Designing a minibinder against a 2Fe-2S ferredoxin-type domain

The target is a 2Fe-2S ferredoxin-type domain-containing protein from Spirochaetota, and the sequence used may be just one domain of it. The binding site is mostly loops, bordered by helices, and mixes nonpolar side chains with polar and positively charged ones.

Target sequence: MARARLSYADRPAAEFETSLAMSILVSAGRAGVPLRHDCGGKAQCGTCRVRVISGTISPMADRERARLHAVRAGNDERLACQARAGSDLVLEAVLPLGAAEKNRGPRGGQA

The starting design, a 79-residue minibinder: GSPHMDAELFTVEVTDAKGNTLTVEIAVEYIVEDGEEYLTQAYIVANDGRYAQYYVEDDETDAEAVANKVIAKFKRLIQ

Folding the sequences together gives this model.
Amino acid sequence: MARARLSYADRPAAEFETSLAMSILVSAGRAGVPLRHDCGGKAQCGTCRVRVISGTISPMADRERARLHAVRAGNDERLACQARAGSDLVLEAVLPLGAAEKNRGPRGGQA
Amino acid sequence: GSPHMDAELFTVEVTDAKGNTLTVEIAVEYIVEDGEEYLTQAYIVANDGRYAQYYVEDDETDAEAVANKVIAKFKRLIQ
């Protein structure tokens, strides 16, 4: 059993238990730890992207790789919906949590 | 409430071509939205790294049926 610490741009970090049995996204959801997932964990949107600060993580499959490429993700990013922890993890959410951000999200701008 | 992800875990025994029995866990993931569950994907990861995955189609609503599809994929892998 491994633990993850997930930090955010727009709220305090949270910790939650992870395992090889389920994705990081599901592990966060079970613990009440928020992480965006606009497509419902199907590797179709990229909103669940996390930057891996430390730890080991499952190999990347083809759909995940293609989606990360399509959204121009950094080399240290994974889709939390497709990735599983191999050790304790330190992660950053790539996108702020805000309201579901179909138009870039509220950053103090106009409604 | 707010949409969130969860999974149902199934434990099954599978037998390889040599007759060895493996016990594996299957995760069937779903999103919970407004009290409804919508299946998203299912997968198995064996301790030796063997892996099978199935992305759920929009009209599939039975978690056990989805689990059986990924079990069938995994069984072909370990033949």
């Amino acid at each position: 059993m491994a633990r993850a610490r997930l930090s955010y741009a727009d709220r305090p970090a949270a910790e939650f238990e992870t395992s090889l049995a389920m994705s990081i996204l599901v592990s966060a959801g079970r613990a009440g730890v928020p992480l965006r997932h606009d497509c419902g964990g199907k590797a179709q949107c990229g909103t669940c992207r996390v930057r891996v600060i430390s730890g080991t993580i499952s190999p990347m499959a083809d759909r995940e790789r293609a989606r990360l490429h399509a959204v121009r993700a950094g080399n240290d990013e994974r889709l939390a919906c497709q990735a599983r922890a191999g050790s304790d993890l330190v992660l950053e959410a790539v996108l702020p949590l805000g309201a579901a951000e179909k138009n870039r999200g509220p950053r103090g701008g106009q409604a | 409430g707010s949409p969130h992800m969860d999974a149902e875990l199934f434990t099954v025994e599978v037998t390889d071509a040599k007759g060895n029995t493996l016990t594996v866990e299957i995760a069937v993931e779903y999103i919970v939205e407004d009290g409804e569950e919508y299946l998203t994907q299912a997968y198995i990861v064996a301790n030796d790294g063997r892996y099978a995955q199935y992305y759920v189609e929009d009209d599939e609503t039975d978690a056990e049926a989805v689990a059986n599809k990924v079990i069938a994929k995994f069984k072909r892998l370990i033949q």

Every structure and outcome here comes from computer prediction, not from laboratory measurement.

The binder meets the target mainly through four strands. At the start, its first strand lies against target Leu25, Val26, Arg30, His37 and Gly40, and its second reaches Ser23 and Val26. The third and fourth span target Met22, Lys42, Cys81, Gln82 and Arg84. Each round is compared with the working design, the best so far, and every replacement is in the binder.

Q: What does p.Ala7Ile + p.Glu29Ile do to the starting design?

A: The pair is predicted to impair binding severely. Binder Ala7, on the first strand, has a backbone hydrogen bond to target Arg30, while Glu29, on the second, hydrogen-bonds to target Ser23 and rests against Val26. The variant cannot be placed reliably, so its contacts are unknown. Added bulk or lost hydrogen bonds could be responsible, and the starting design stays.

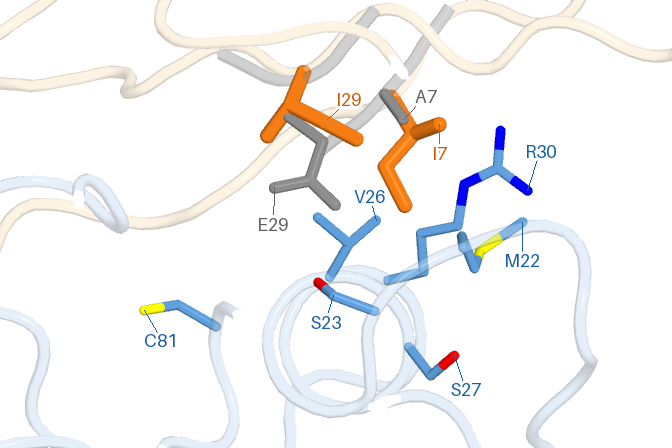
The p.Ala7Ile + p.Glu29Ile variant laid onto the earlier pose near target Ser23, Val26 and Arg30, with old side chains gray, new ones orange and target residues blue. Here and below, any dashes link polar atoms that lie close in one sampled model; some don't hold up in repeat predictions, and the text doesn't count them.

Q: How does p.Tyr51Glu, on the fourth strand, fare?

A: Predicted binding improves greatly, and this becomes the working design. The tyrosine lies against target Arg84, whereas the negatively charged glutamate forms a salt bridge with it. Other contacts shift too. Binder Ala7 and Ala27 settle against target Met22, and Ala27 also against Ala21. Binder Tyr43 loses its hydrogen bond to target Ser23, Val45 leaves Arg84, and Tyr55 leaves Lys42. The gain may come from this resettling as well as from the charge.

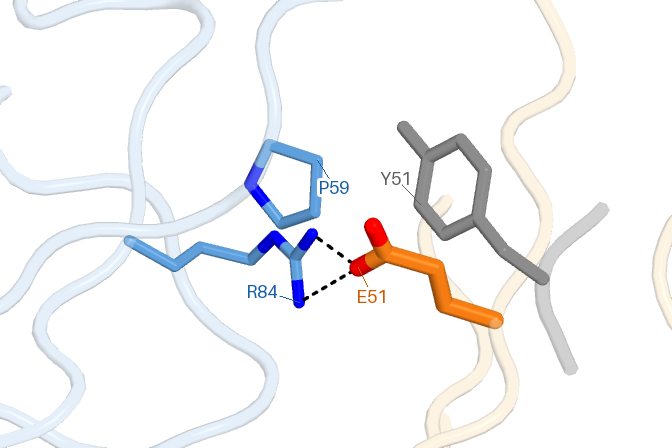
The p.Tyr51Glu replacement with target Pro59 and Arg84.

Q: What follows from p.Ile31Leu, on the second strand?

A: It is predicted to improve binding and is carried forward. Isoleucine only grazes target His37 and Gly40, while leucine sits against Gly40. Leucine branches farther from the backbone, which may help it reach the surface that glycine leaves exposed.

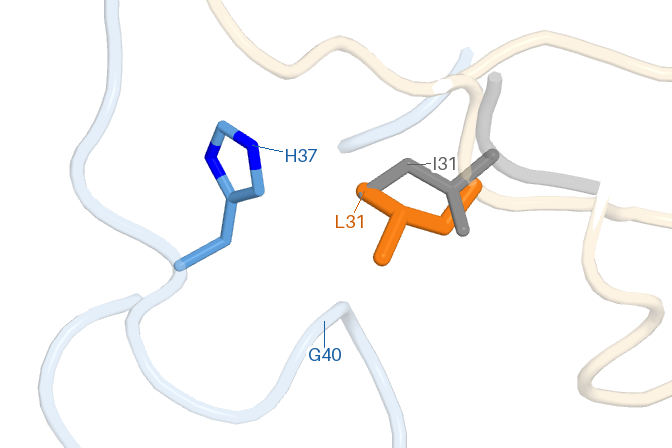
The p.Ile31Leu replacement with target His37 and Gly40.

Q: What about p.Gln41Ser, on the third strand?

A: Modelled binding is heavily impaired, so glutamine stays. Binder Gln41 hydrogen-bonds to target Gln82 and the backbone of Cys81, but serine holds no lasting contact. It is polar too, yet probably too short to reach these partners.

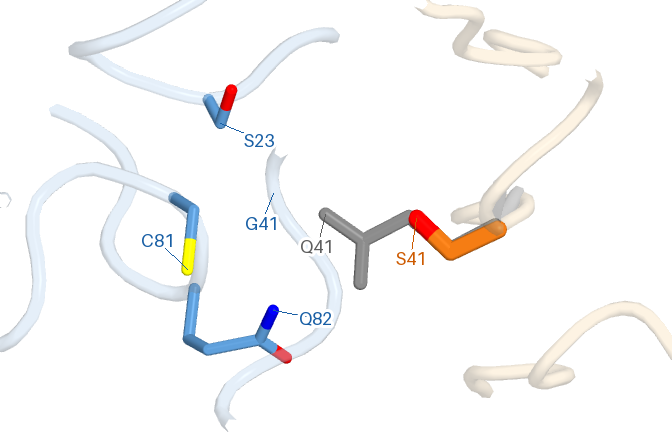
The p.Gln41Ser replacement with target Cys81 and Gln82.

Q: How does the second strand take p.Ala27Phe?

A: The prediction is a large impairment of binding, and the replacement is dropped. Phenylalanine touches target Ala21 and Met22, as alanine does. However, binder Leu9 loses target Met22, Leu31 loses Gly40, and Val45 loses Leu20, although binder Asp58 gains a salt bridge with target Lys42. The ring may prop the surfaces apart.

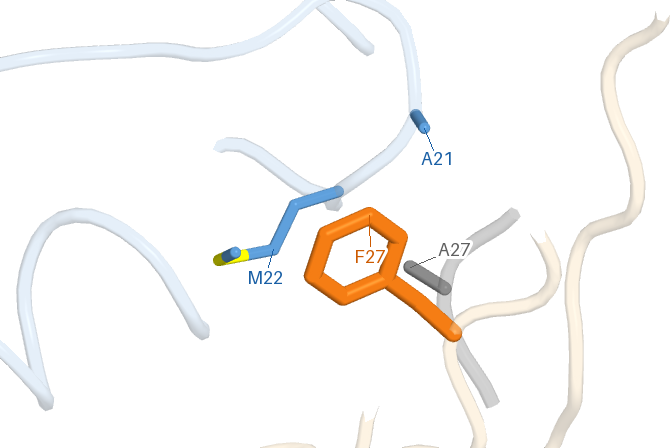
The p.Ala27Phe replacement with target Ala21 and Met22.

Q: What happens with p.Ala27Leu + p.Glu29Val?

A: Together they are expected to impair binding sharply, and neither is kept. Leucine retains target Met22 but not Ala21. Valine retains target Val26, but its side chain cannot make glutamate's hydrogen bonds to Ser23. Binder Ala7 and Leu9 lose target Met22 and Leu31 loses Gly40, while binder Thr40 and Gln41 gain backbone partners in target Gly40 and Gly41. Crowding and lost polar contacts are both plausible causes.

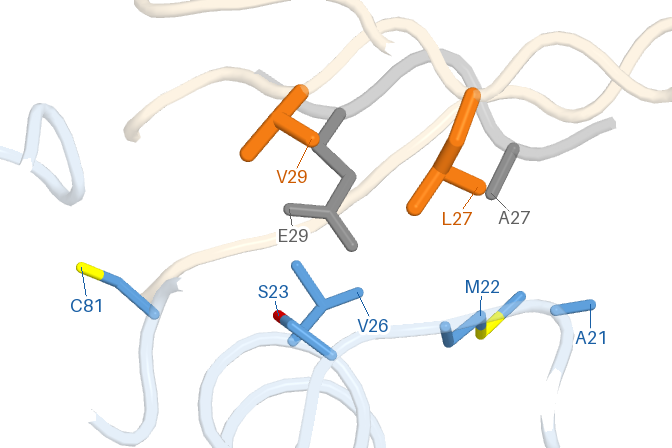
The p.Ala27Leu + p.Glu29Val replacements with target Ala21, Met22, Ser23 and Val26.

Q: What is the effect of p.Val24Ala + p.Tyr43Phe?

A: Binding is predicted to improve, and both enter the working design. Binder position 24, on the second strand, has no persistent target contact before or after. On the third strand, Tyr43 lies against target Ala21 and Arg84, whereas phenylalanine lies against Gln82 and Arg84. Shedding a hydroxyl with no evident partner may let the ring sit better, but neither replacement is tested alone.

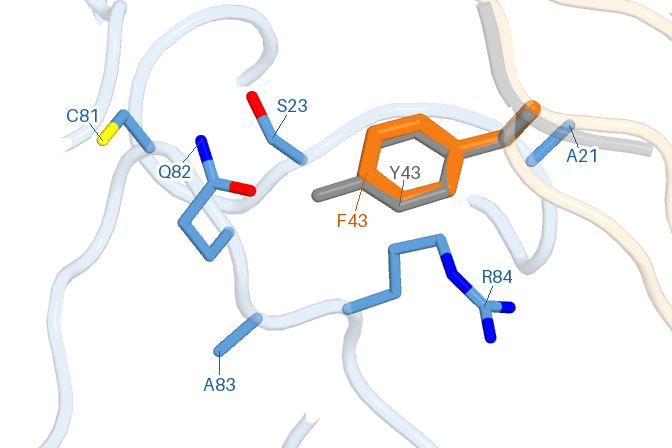
The p.Tyr43Phe replacement with target Ala21, Gln82 and Arg84.

Q: Where does p.Glu51Thr leave the design?

A: Predicted binding is about the same, and glutamate remains. Threonine gives up both the salt bridge with target Arg84 and a contact with Pro59. The bridge therefore looks dispensable here, and the earlier gain at this position may owe more to removing the bulky tyrosine.

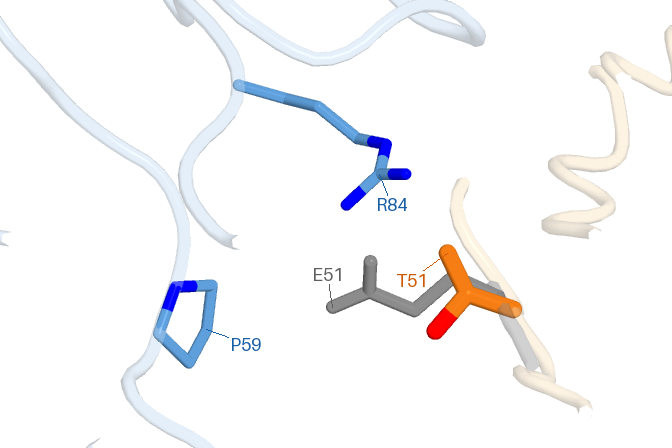
The p.Glu51Thr replacement with target Pro59 and Arg84.

Q: What comes of p.Asp6Ala, on the first strand?

A: It leaves modelled binding essentially unchanged and is not adopted. Binder Asp6 forms a salt bridge with target Arg30, while alanine merely brushes Val26. Binder Ala7 also loses its backbone hydrogen bond to Arg30. These links may add little because water competes for exposed polar groups.

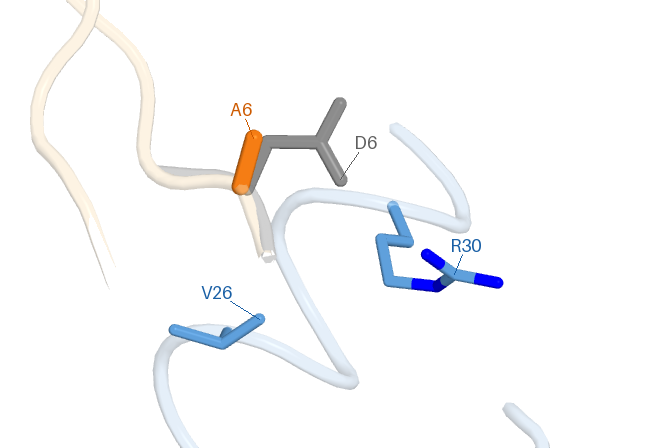
The p.Asp6Ala replacement with target Val26 and Arg30.

Q: How does p.Thr40Gln, on the third strand, compare?

A: No real change in binding is predicted, so threonine stays. Both side chains rest against target Lys42, and binder Val56 gains a backbone hydrogen bond to that lysine. The position seems to accept either polar residue.

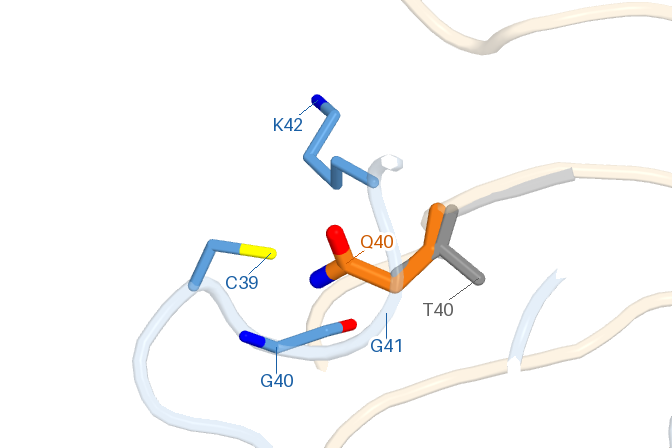
The p.Thr40Gln replacement with target Gly40 and Lys42.

Q: What does p.Gln41Lys do?

A: It is predicted to impair binding and is set aside. Lysine reaches the target, touching Cys81 and hydrogen-bonding to the backbones of Gly41 and Cys81. Yet target Gln82 loses its hydrogen bonds to both this position and binder Gln53. Length alone seems insufficient: glutamine's amide can both donate and accept hydrogen bonds, whereas lysine's amine only donates.

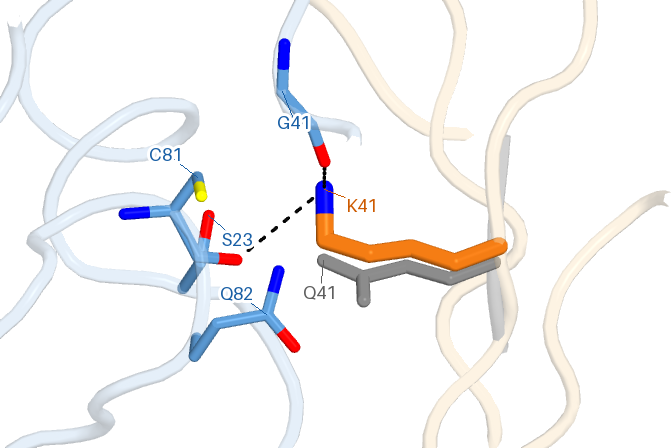
The p.Gln41Lys replacement with target Gly41, Cys81 and Gln82.

Q: How does the first strand respond to p.Ala7Met?

A: Computed binding is impaired, and alanine is retained. Alanine touches target Met22 and has a backbone hydrogen bond to Arg30. Methionine lies against Met22, Val26 and Arg30 but lacks that bond. Meanwhile, binder Leu9 loses target Met22, and binder Ala27 and Val45 lose target Ala21. The larger side chain appears to gain contacts at its neighbours' expense.

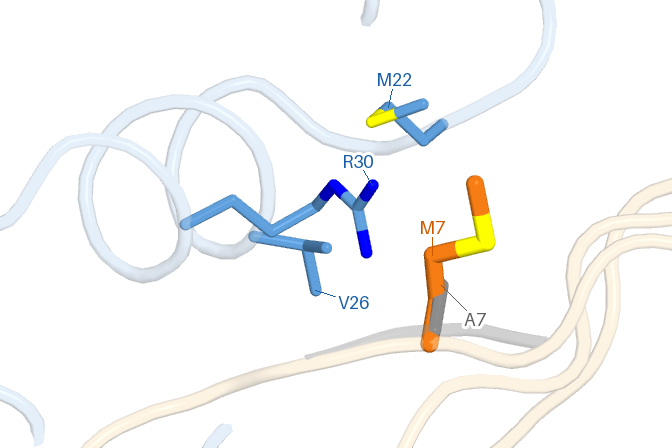
The p.Ala7Met replacement with target Met22, Val26 and Arg30.

Q: And p.Gln53Thr, on the fourth strand?

A: Binding is expected to stay level, and the working design stands. Glutamine's hydrogen bond to target Gln82 gives way to a faint contact with Arg84. Binder Gln41 gains a hydrogen bond to the backbone of target Gly41, which may compensate, or the lost bond may simply matter little.

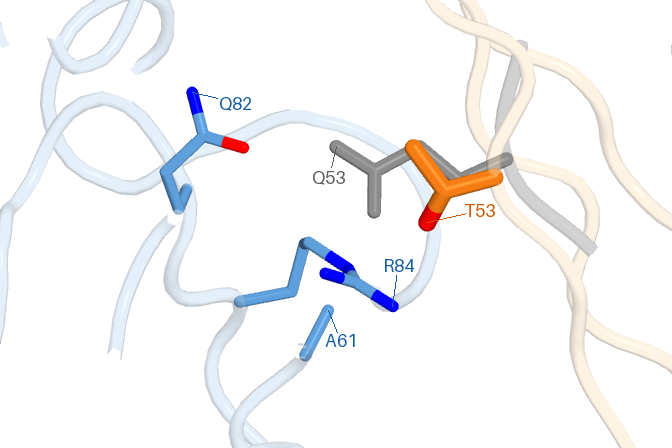
The p.Gln53Thr replacement with target Gln82 and Arg84.

Q: What results from p.Glu25Gln, on the second strand?

A: The predicted effect on binding is negligible, and it is not kept. Glutamate skims target Ala21, and glutamine skims Leu20 and Ala21. With so little contact, the charge probably matters little.

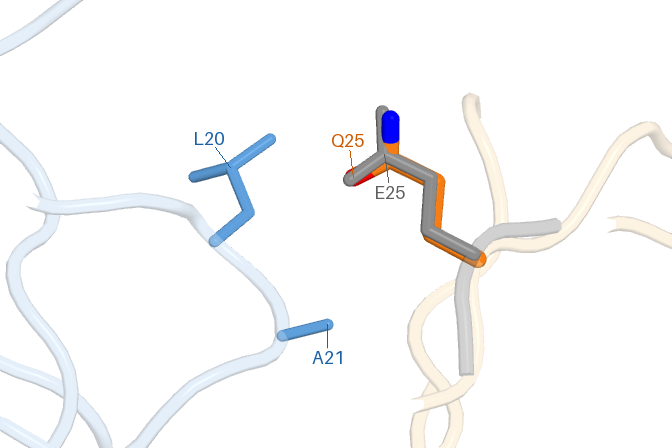
The p.Glu25Gln replacement with target Leu20 and Ala21.

Q: How does p.Pro3Glu + p.Gln53Glu turn out?

A: Modelled binding hardly moves, so neither is carried forward. In the binder's opening loop, Pro3 only grazes target His37, whereas glutamate lies against it and makes a hydrogen bond. At position 53, glutamate loses the bond to target Gln82 and just brushes Ala61. The effects could cancel, or both could be small.

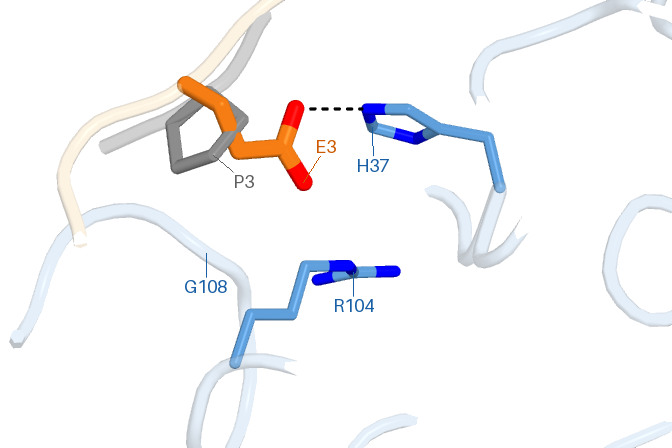
The p.Pro3Glu replacement with target His37, Arg104 and Gly108.

Q: What does p.Ala7Ile do by itself?

A: A large impairment of binding is predicted, and alanine stays. Like methionine, isoleucine contacts target Met22, Val26 and Arg30 without alanine's backbone hydrogen bond. Binder Leu9 again loses target Met22 and Ala27 loses Ala21, though binder Glu25 gains contact with Ala21. Isoleucine's branching near the backbone may be even harder to accommodate in this apparently tight space.

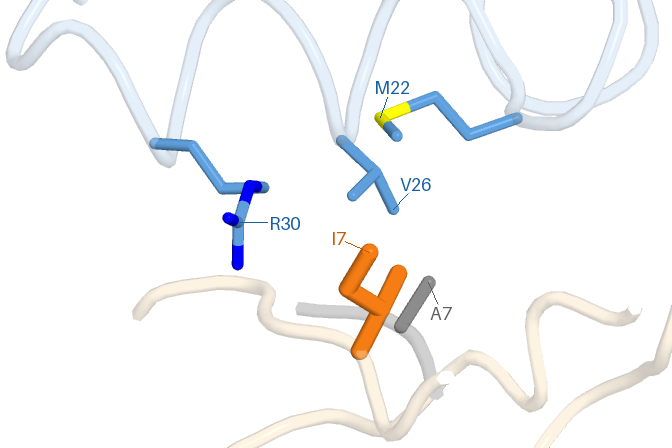
The p.Ala7Ile replacement with target Met22, Val26 and Arg30.

The best design overall carries p.Val24Ala + p.Ile31Leu + p.Tyr43Phe + p.Tyr51Glu. It is predicted to bind far better than the start, with a confidently modelled interface.

Final sequence: GSPHMDAELFTVEVTDAKGNTLTAEIAVEYLVEDGEEYLTQAFIVANDGREAQYYVEDDETDAEAVANKVIAKFKRLIQ

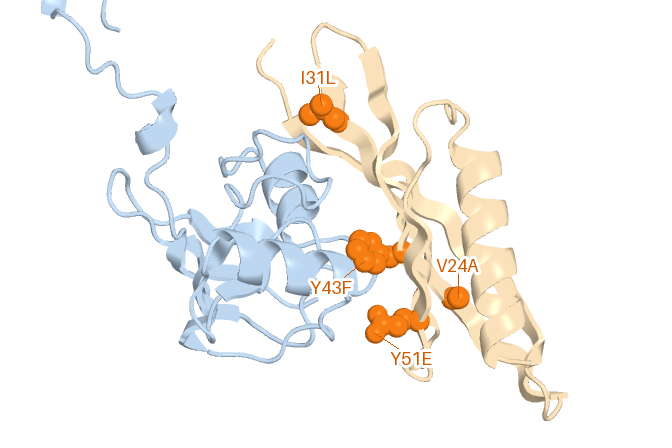
The whole final complex, with the target pale blue, the binder pale orange and side chains that differ from the start as orange spheres.

The predictions favor a close nonpolar fit around target Ala21 and Met22, with small alanines at binder positions 7 and 27, flanked by Leu9 and Val45. They favor leucine at 31 against target Gly40, and glutamine at 41 bonding to target Cys81 and Gln82. Binder Glu29, paired with target Ser23, seems worth keeping, and Phe43 seems to suit target Gln82 and Arg84, though neither position is changed alone. Binder Met5 and Tyr55 also carry the interface but are untested.

Near target Arg84, the predictions favor glutamate or threonine over tyrosine at binder position 51, with no clear need for a salt bridge. Binder positions 6, 25, 40 and 53 tolerate the replacements tried. What to avoid, by these predictions, is bulk at 7 and 27, and a short or positively charged side chain at 41.